The target is a PqqD family protein from Flavobacterium.

Target sequence: MKFKITVPAGYQVKNYGNDNLDINVILENKEIFFATLFTTNNIKMLLERDESAFFWAHTMVILKDLKKETIKKFVQEAIDSESLEAIFYKIGNLGQTKGYPSKFEKITDFSNKSE

Starting nanobody, numbered sequentially along the chain: QVQLQESGGGLVQAGGSLRLSCAASERISSLRSVGWFRQGPGKEREFAAAIIFSTDRTYYADSVKGRFTISRDNDKNTVYLQMNSLKPDDTAVYYCAARLLDRPGMAVYEDNYDYWGQGTQVTVSS

Here is the predicted structure of the unmutated complex.
């Protein structure tokens, strides 16, 4: 299944080892999935900021880093293992969800660089 | 059951500044995020800025990056939008919107917000 990854408002990750990032995974069949990605250092920082015994977020995934290659590899493995719906929250479909283009081919893939 | 009240709109000359306020009827700790959306004359409503309270992660539309700053005051249950270097293209009705902790999805999409204010008009003259 072909897919693309989008990020909010073209957000640029500045510290790949210490950040969080909302993503959509958009499938060629027009399904739209959501998760928030975190690094372990970012979670540690947030717990210390709040002096809290816990941290939680809806549809939370922890990655080693937020490099585009790491994110792409994770999403590809989730699709290949048929785990996408267990890990991500389904938002809706292209053409039916406001703010998204109606066509898959018009979406710019965040994970895709000139390679 | 979240009620939102925007204030701070008005008429300002290009290059000027305004600060919008969005007062919430609930504690900010019971909200996932607040977003500001705007609708200019003859245009569809579009995302401007959002803050996610658990992480303090902010997002800005490209058209406002570097000029607008979203912030919060937990004691007043209020979110602010500081708008600097205003341009005529910033003329719009500005809406604040909120969602509860159990409402996932990207903070930049209006469909993910359940509670909306009535809007406040910002007019930027040249």
């Amino acid at each position: 299944m072909k897919f693309k990854i989008t990020v909010p408002a073209g957000y640029q990750v500045k510290n790949y080892g210490n950040d969080n990032l909302d993503i959509n995974v958009i499938l060629e069949n027009k399904e739209i999935f959501f998760a928030t990605l975190f690094t372990t250092n970012n979670i540690k920082m947030l717990l210390e900021r709040d002096e809290s015994a816990f941290f939680w977020a809806h549809t939370m995934v922890i990655l080693k880093d937020l490099k585009k290659e790491t994110i792409k590899k994770f999403v590809q493995e989730a699709i290949d293992s048929e785990s996408l719906e267990a890990i991500f929250y389904k938002i809706g479909n292209l053409g039916q969800t406001k703010g998204y283009p109606s066509k898959f081919e018009k979406i710019t893939d965040f994970s895709n660089k000139s390679e | 059951q979240v009620q939102l009240q925007e204030s701070g709109g008005g008429l300002v000359q290009a290059g000027g500044s305004l600060r919008l306020s969005c007062a919430a009827s609930e504690r900010i700790s019971s909200l996932r995020s607040v977003g500001w959306f705007r609708q200019g004359p003859g245009k569809e409503r579009e995302f401007a800025a959002a803050i996610i309270f658990s992480t303090d992660r902010t997002y800005y539309a490209d058209s406002v990056k570097g000029r607008f700053t979203i912030s919060r005051d937990n004691d007043k249950n209020t979110v602010y939008l500081q708008m600097n270097s205003l341009k005529p293209d910033d003329t719009a009705v500005y809406y604040c919107a909120a969602r509860l902790l159990d409402r996932p999805g990207m903070a930049v999409y209006e469909d993910n917000y359940d509670y909306w204010g009535q809007g406040t008009q910002v007019t930027v003259s040249s």

All structures and binding changes here are computed predictions, unconfirmed by measurement.

## Round 1

Do R57N and A107K undermine what the starting nanobody does well? Yes, predicted binding falls sharply. In CDR2, R57 formed a salt bridge with target D19 and hydrogen bonds with target Y11 and N20, while A107 in CDR3 grazed target D22. The mutant cannot be placed reliably, but short, neutral asparagine probably cannot replace that network.

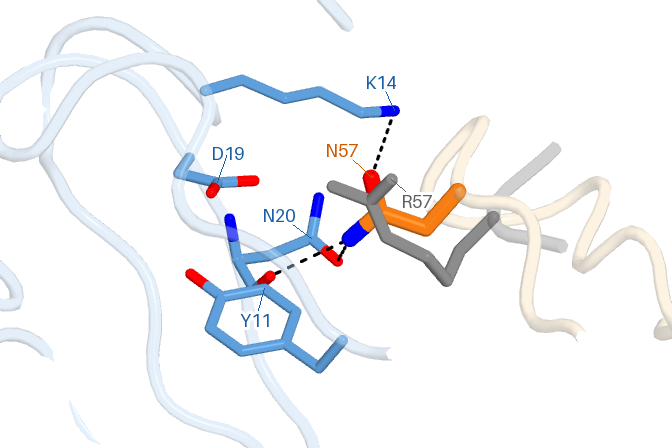
R57N near target Y11, D19 and N20, with the old side chain gray, the new one orange and target residues blue. Throughout, dashed lines are the polar contacts of just the one model drawn; the text goes by what most predictions agree on, which may be fewer bonds.

## Round 2

With N112F, would predicted binding suffer? No, it holds about steady. This CDR3 position gains contacts with target I91, T97 and Y100 where it had no stable ones, yet they bring no clear benefit. The mutation is not kept.

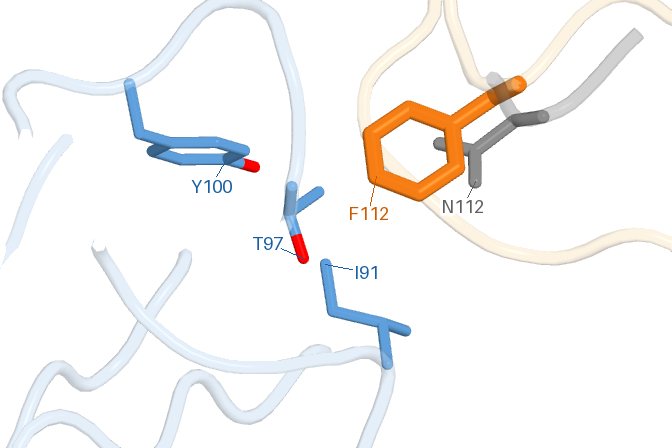
N112F beside target I91, T97 and Y100.

## Round 3

True or false: R57K with Y59P weakens predicted binding? True. In CDR2, lysine preserves the salt bridge to target D19. Proline, however, only brushes target P8, losing tyrosine's contact with target Y11 and its hydrogen bond to the target's D22 backbone, so it is the likelier cause.

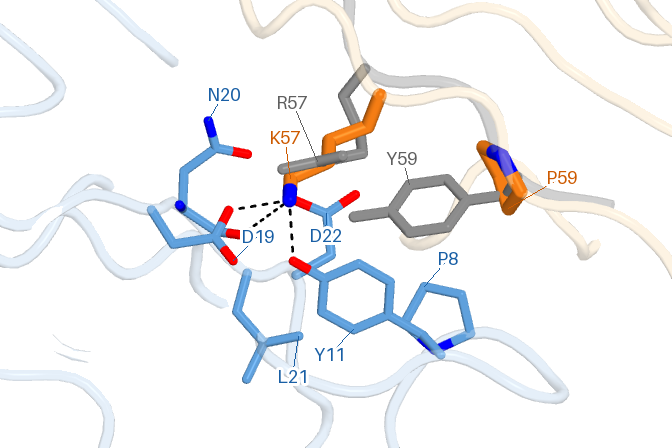
R57K and Y59P near target P8, Y11, D19 and D22.

## Round 4

Is the variant with D56N and Y59N expected to keep, gain or lose binding? It is expected to lose some. No trustworthy pose emerges, but these CDR2 mutations remove the charge that paired with target R49 and the ring that lay against target P8 and Y11. Either could matter.

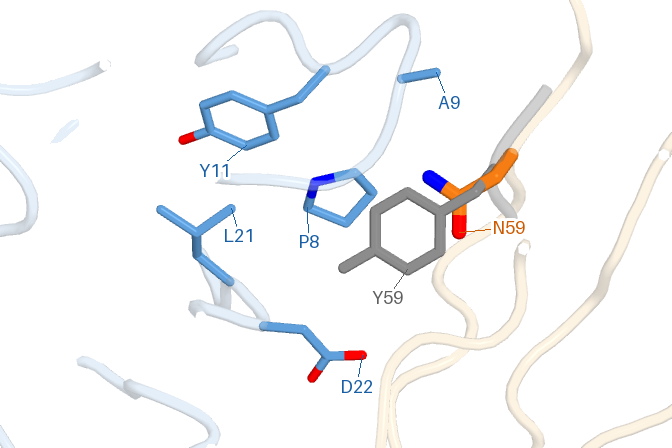
Y59N beside target P8, Y11 and D22.

## Round 5

Is the M106L variant predicted to bind more strongly? No, more weakly. In CDR3, methionine nestles among target V7, P8, D22, I23, N24 and F34. Leucine keeps all but V7, suggesting that this pocket prefers a longer, unbranched chain.

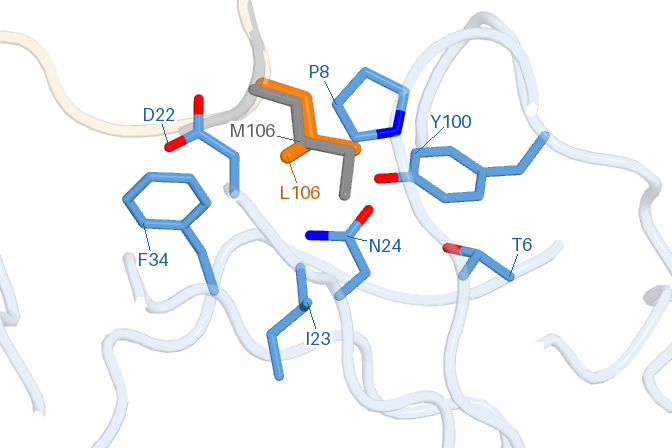
M106L among target P8, D22, I23, N24 and F34.

## Round 6

Do I52V and D102A undermine the design? Yes, modelled binding weakens. Position 52 in CDR2 loses a faint contact with target D22, position 102 in CDR3 still skims target H58, and the binder's F53 backbone gains a hydrogen bond to target R49. These shifts do not readily explain the decline.

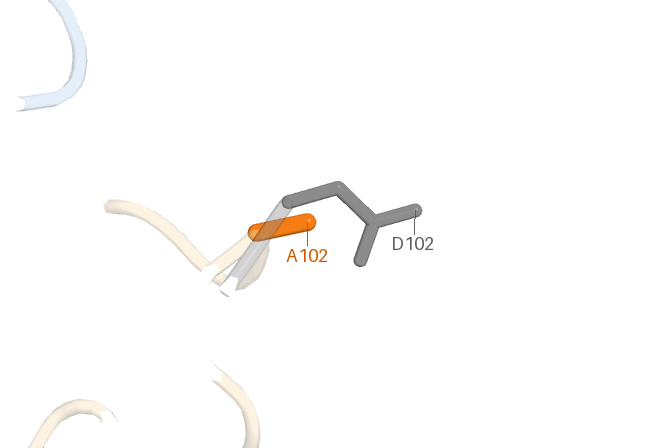
D102A, with no target residue near enough to draw.

## Round 7

If G105P and Y109R were made, would predicted binding suffer? Yes, severely. In CDR3, G105 lightly touched target D22, F34 and I91, and Y109 rested against target G99 and Y100. The mutant's placement is uncertain: proline may distort the loop, or arginine may suit the packing site poorly.

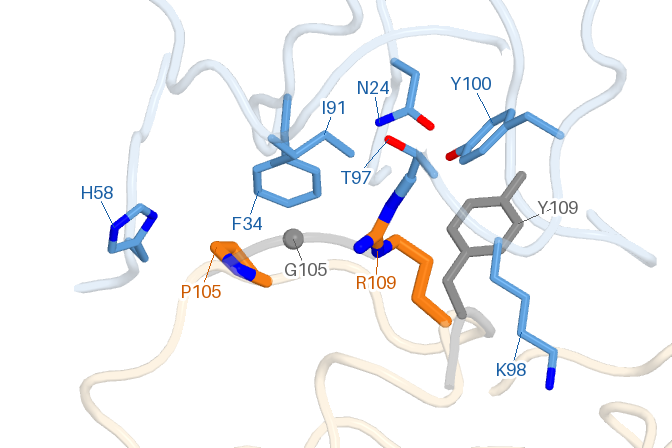
G105P and Y109R near target F34, I91 and Y100.

## Round 8

True or false: I52W with P104D lowers predicted affinity? True, by a wide margin, and no dependable pose remains. Aspartate puts a charge where the CDR3 proline met target F34, H58 and Y89, a largely aromatic patch. Tryptophan in CDR2 might also crowd target D22.

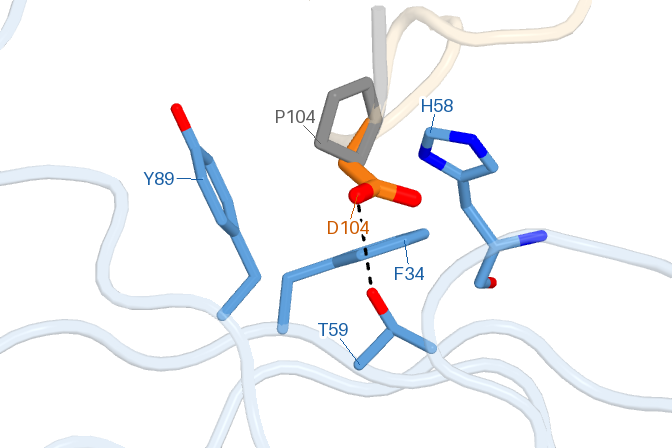
P104D beside target F34, H58 and Y89.

## Round 9

Should we expect M106L with Y109F to keep, gain or lose binding? A large loss is predicted, with no reliable model of the new contacts. M106L alone cost less, so removing the hydroxyl of binder Y109, next to target G99 and Y100, seems to add harm in this combination.

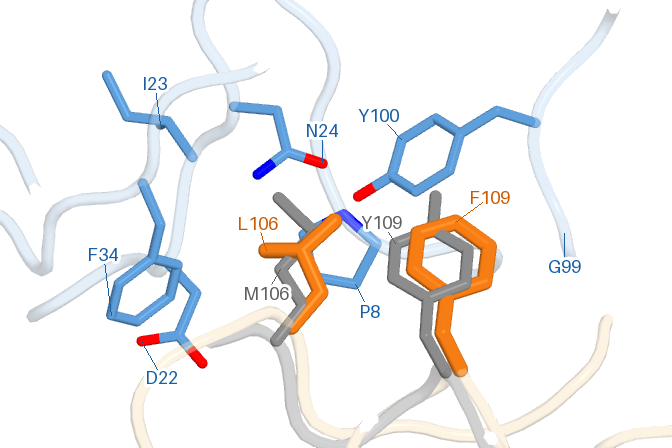
M106L and Y109F near target P8, F34, G99 and Y100.

## Round 10

Are V108E and Y109I predicted to strengthen binding? Yes, and both CDR3 mutations are kept. Glutamate retains valine's contact with target P8 and adds a hydrogen bond to the target's A9 backbone, while isoleucine takes tyrosine's place against target G99 and Y100. Framework F47 also reaches target A9. Together these changes may outweigh the lost salt bridge between binder E110 and target K98.

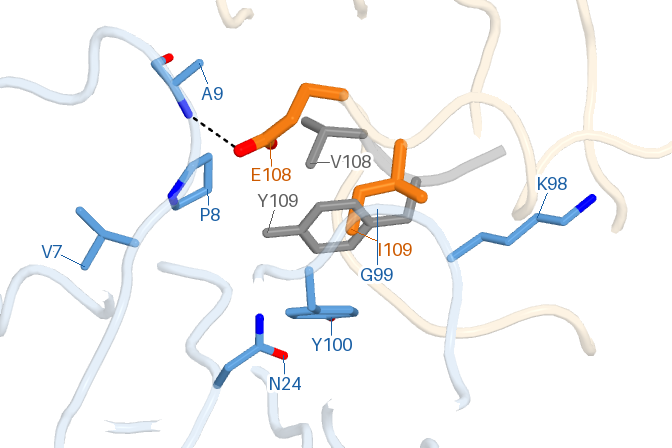
V108E and Y109I near target P8, A9, G99 and Y100.

## Round 11

Do R57K and I109L undermine the best design so far? No, they improve its predicted binding, and both carry forward. Lysine keeps the salt bridge to target D19, adding a hydrogen bond to target Y11 and packing against target N20. Leucine still meets target G99 and Y100.

Binder Y59 regains its bond to the target's D22 backbone and binder M106 its contact with target F34, though binder F47 leaves target A9. The fit may be better overall, but neither mutation can take sole credit.

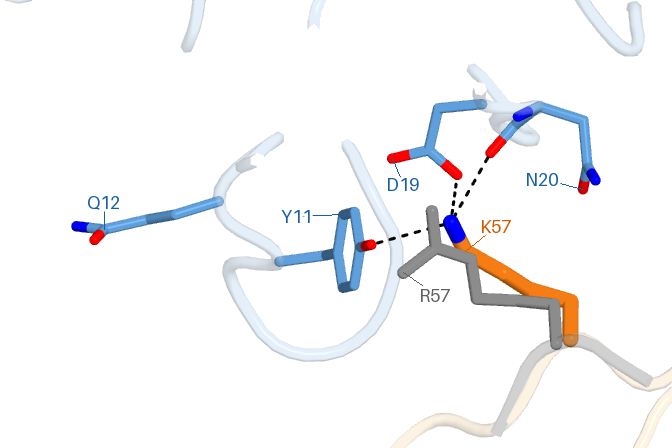
R57K beside target Y11, D19 and N20.

## Round 12

With K57R and L109F, would predicted binding suffer? Yes, greatly. Arginine keeps the salt bridge but gives up the hydrogen bond to target Y11 and the packing against target N20. Phenylalanine touches the same residues as leucine, though its rigid ring may fit them less well.

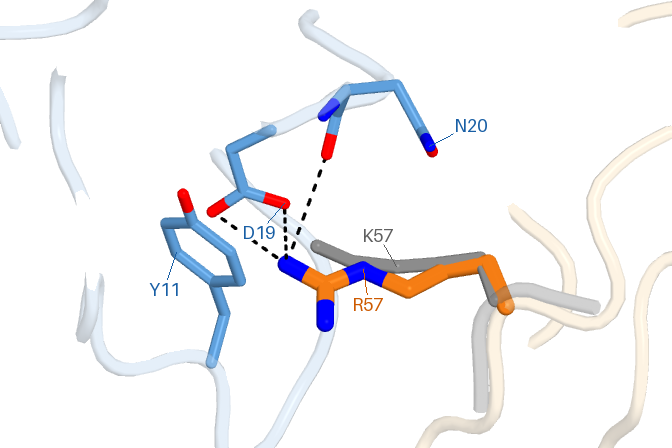
K57R beside target Y11, D19 and N20.

## Round 13

True or false: P104I reduces predicted binding? False, it improves it and is kept. Like proline, isoleucine contacts target F34, H58 and Y89, while binder L101 loses touch with target W56. The contacts alone do not explain the gain; isoleucine may fill the aromatic patch better or let CDR3 relax.

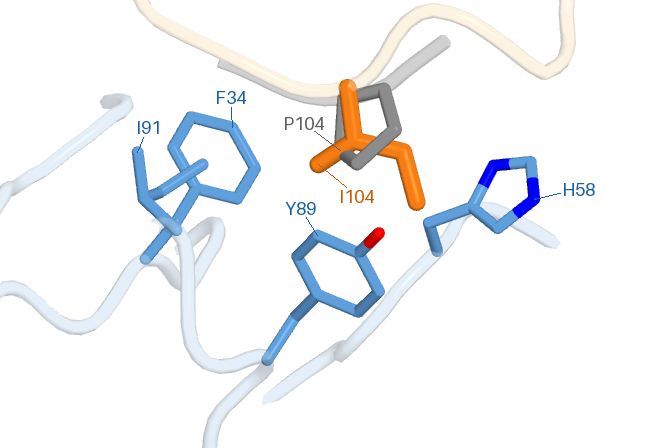
P104I beside target F34, H58 and Y89.

## Round 14

Is the variant with R32N and G105I expected to keep, gain or lose binding? A loss is expected. In CDR1, asparagine drops arginine's hydrogen bond to target H58, probably for lack of reach. In CDR3, isoleucine only grazes target F34, and its bulk may shift the loop: binder I104 gains target I91 while binder M106 loses target D22.

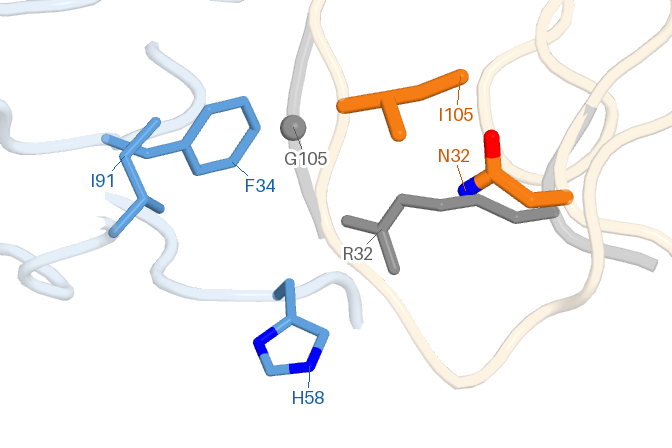
R32N and G105I near target F34, H58 and I91.

## Round 15

Are F53W and I104Y predicted to tighten binding? No, they weaken it. Tyrosine adds contact with target I91 and a hydrogen bond to target H58, while position 53 in CDR2 loses its light touch on target R49. The contacts leave the decline unexplained, though either larger side chain could be awkward to accommodate.

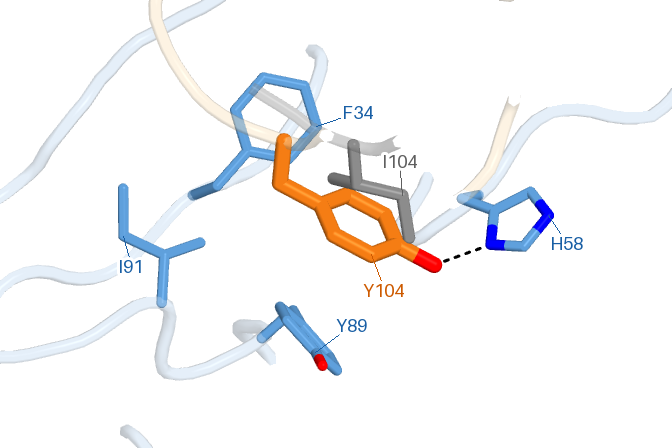
I104Y among target F34, H58, Y89 and I91.

## Round 16

Do Y59F and L109I undermine the best design so far? Yes, computed binding drops. Isoleucine keeps leucine's contacts, but phenylalanine lacks the hydroxyl that bonded to the target's D22 backbone. Both it and binder K57 also lose target Y11, suggesting that the hydroxyl helps seat CDR2.

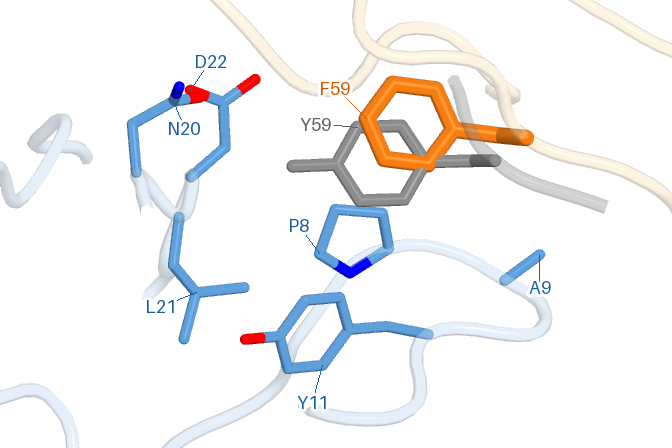
Y59F near target P8, Y11 and D22.

## Round 17

If S54I were made, would predicted binding suffer? No, it stays about level. This CDR2 residue bonds to target R49 through its backbone, so the bond survives. Isoleucine reaches target F55 and A57, but binder T55 loses target F55, perhaps an even trade. The mutation is not kept.

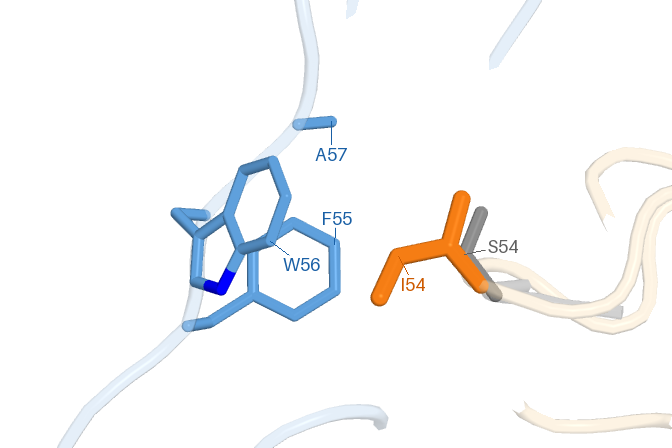
S54I beside target F55, W56 and A57.

## What this target wants

The best design overall carries R57K, P104I, V108E and Y109L, and is predicted to bind far better than the starting nanobody, with a confidently modelled interface.

Final sequence: QVQLQESGGGLVQAGGSLRLSCAASERISSLRSVGWFRQGPGKEREFAAAIIFSTDKTYYADSVKGRFTISRDNDKNTVYLQMNSLKPDDTAVYYCAARLLDRIGMAELEDNYDYWGQGTQVTVSS

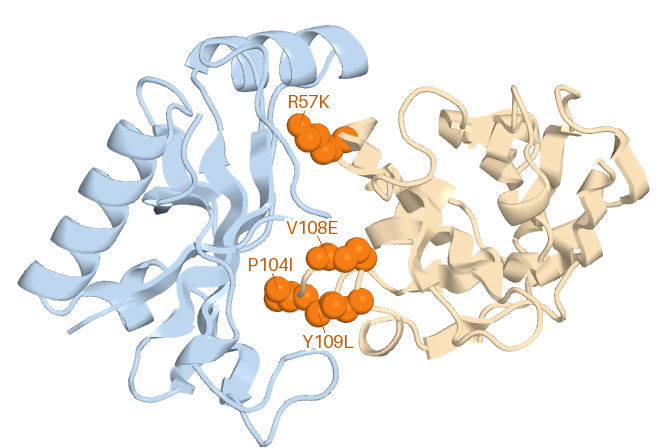
The final complex, with the target pale blue, the binder pale orange and side chains that differ from the start as orange spheres.

The predictions favor an interface carried by CDR2 and CDR3. In CDR2, they favor an acid at 56 facing target R49, a positive charge at 57 facing target D19, and tyrosine at 59, with its ring against target P8 and Y11 and its hydroxyl available to the target's D22 backbone.

In CDR3, they favor isoleucine at 104 on the target's aromatic patch, flexible methionine at 106, glutamate at 108 by the target's A9 backbone, and an aliphatic chain at 109 against target G99 and Y100. Of all these preferences, only those at 104 and 106 rest on single mutations; the others, including lysine at 57, are inferred from pairs.

The predictions argue against stripping CDR2 of its charges or tyrosine hydroxyl, and against leucine at 106. Pairs that replace G105, put aspartate or tyrosine at 104, or put arginine or phenylalanine at 109 also fare poorly. Extra hydrophobic contacts, as at 54 and 112, do not by themselves improve predicted binding.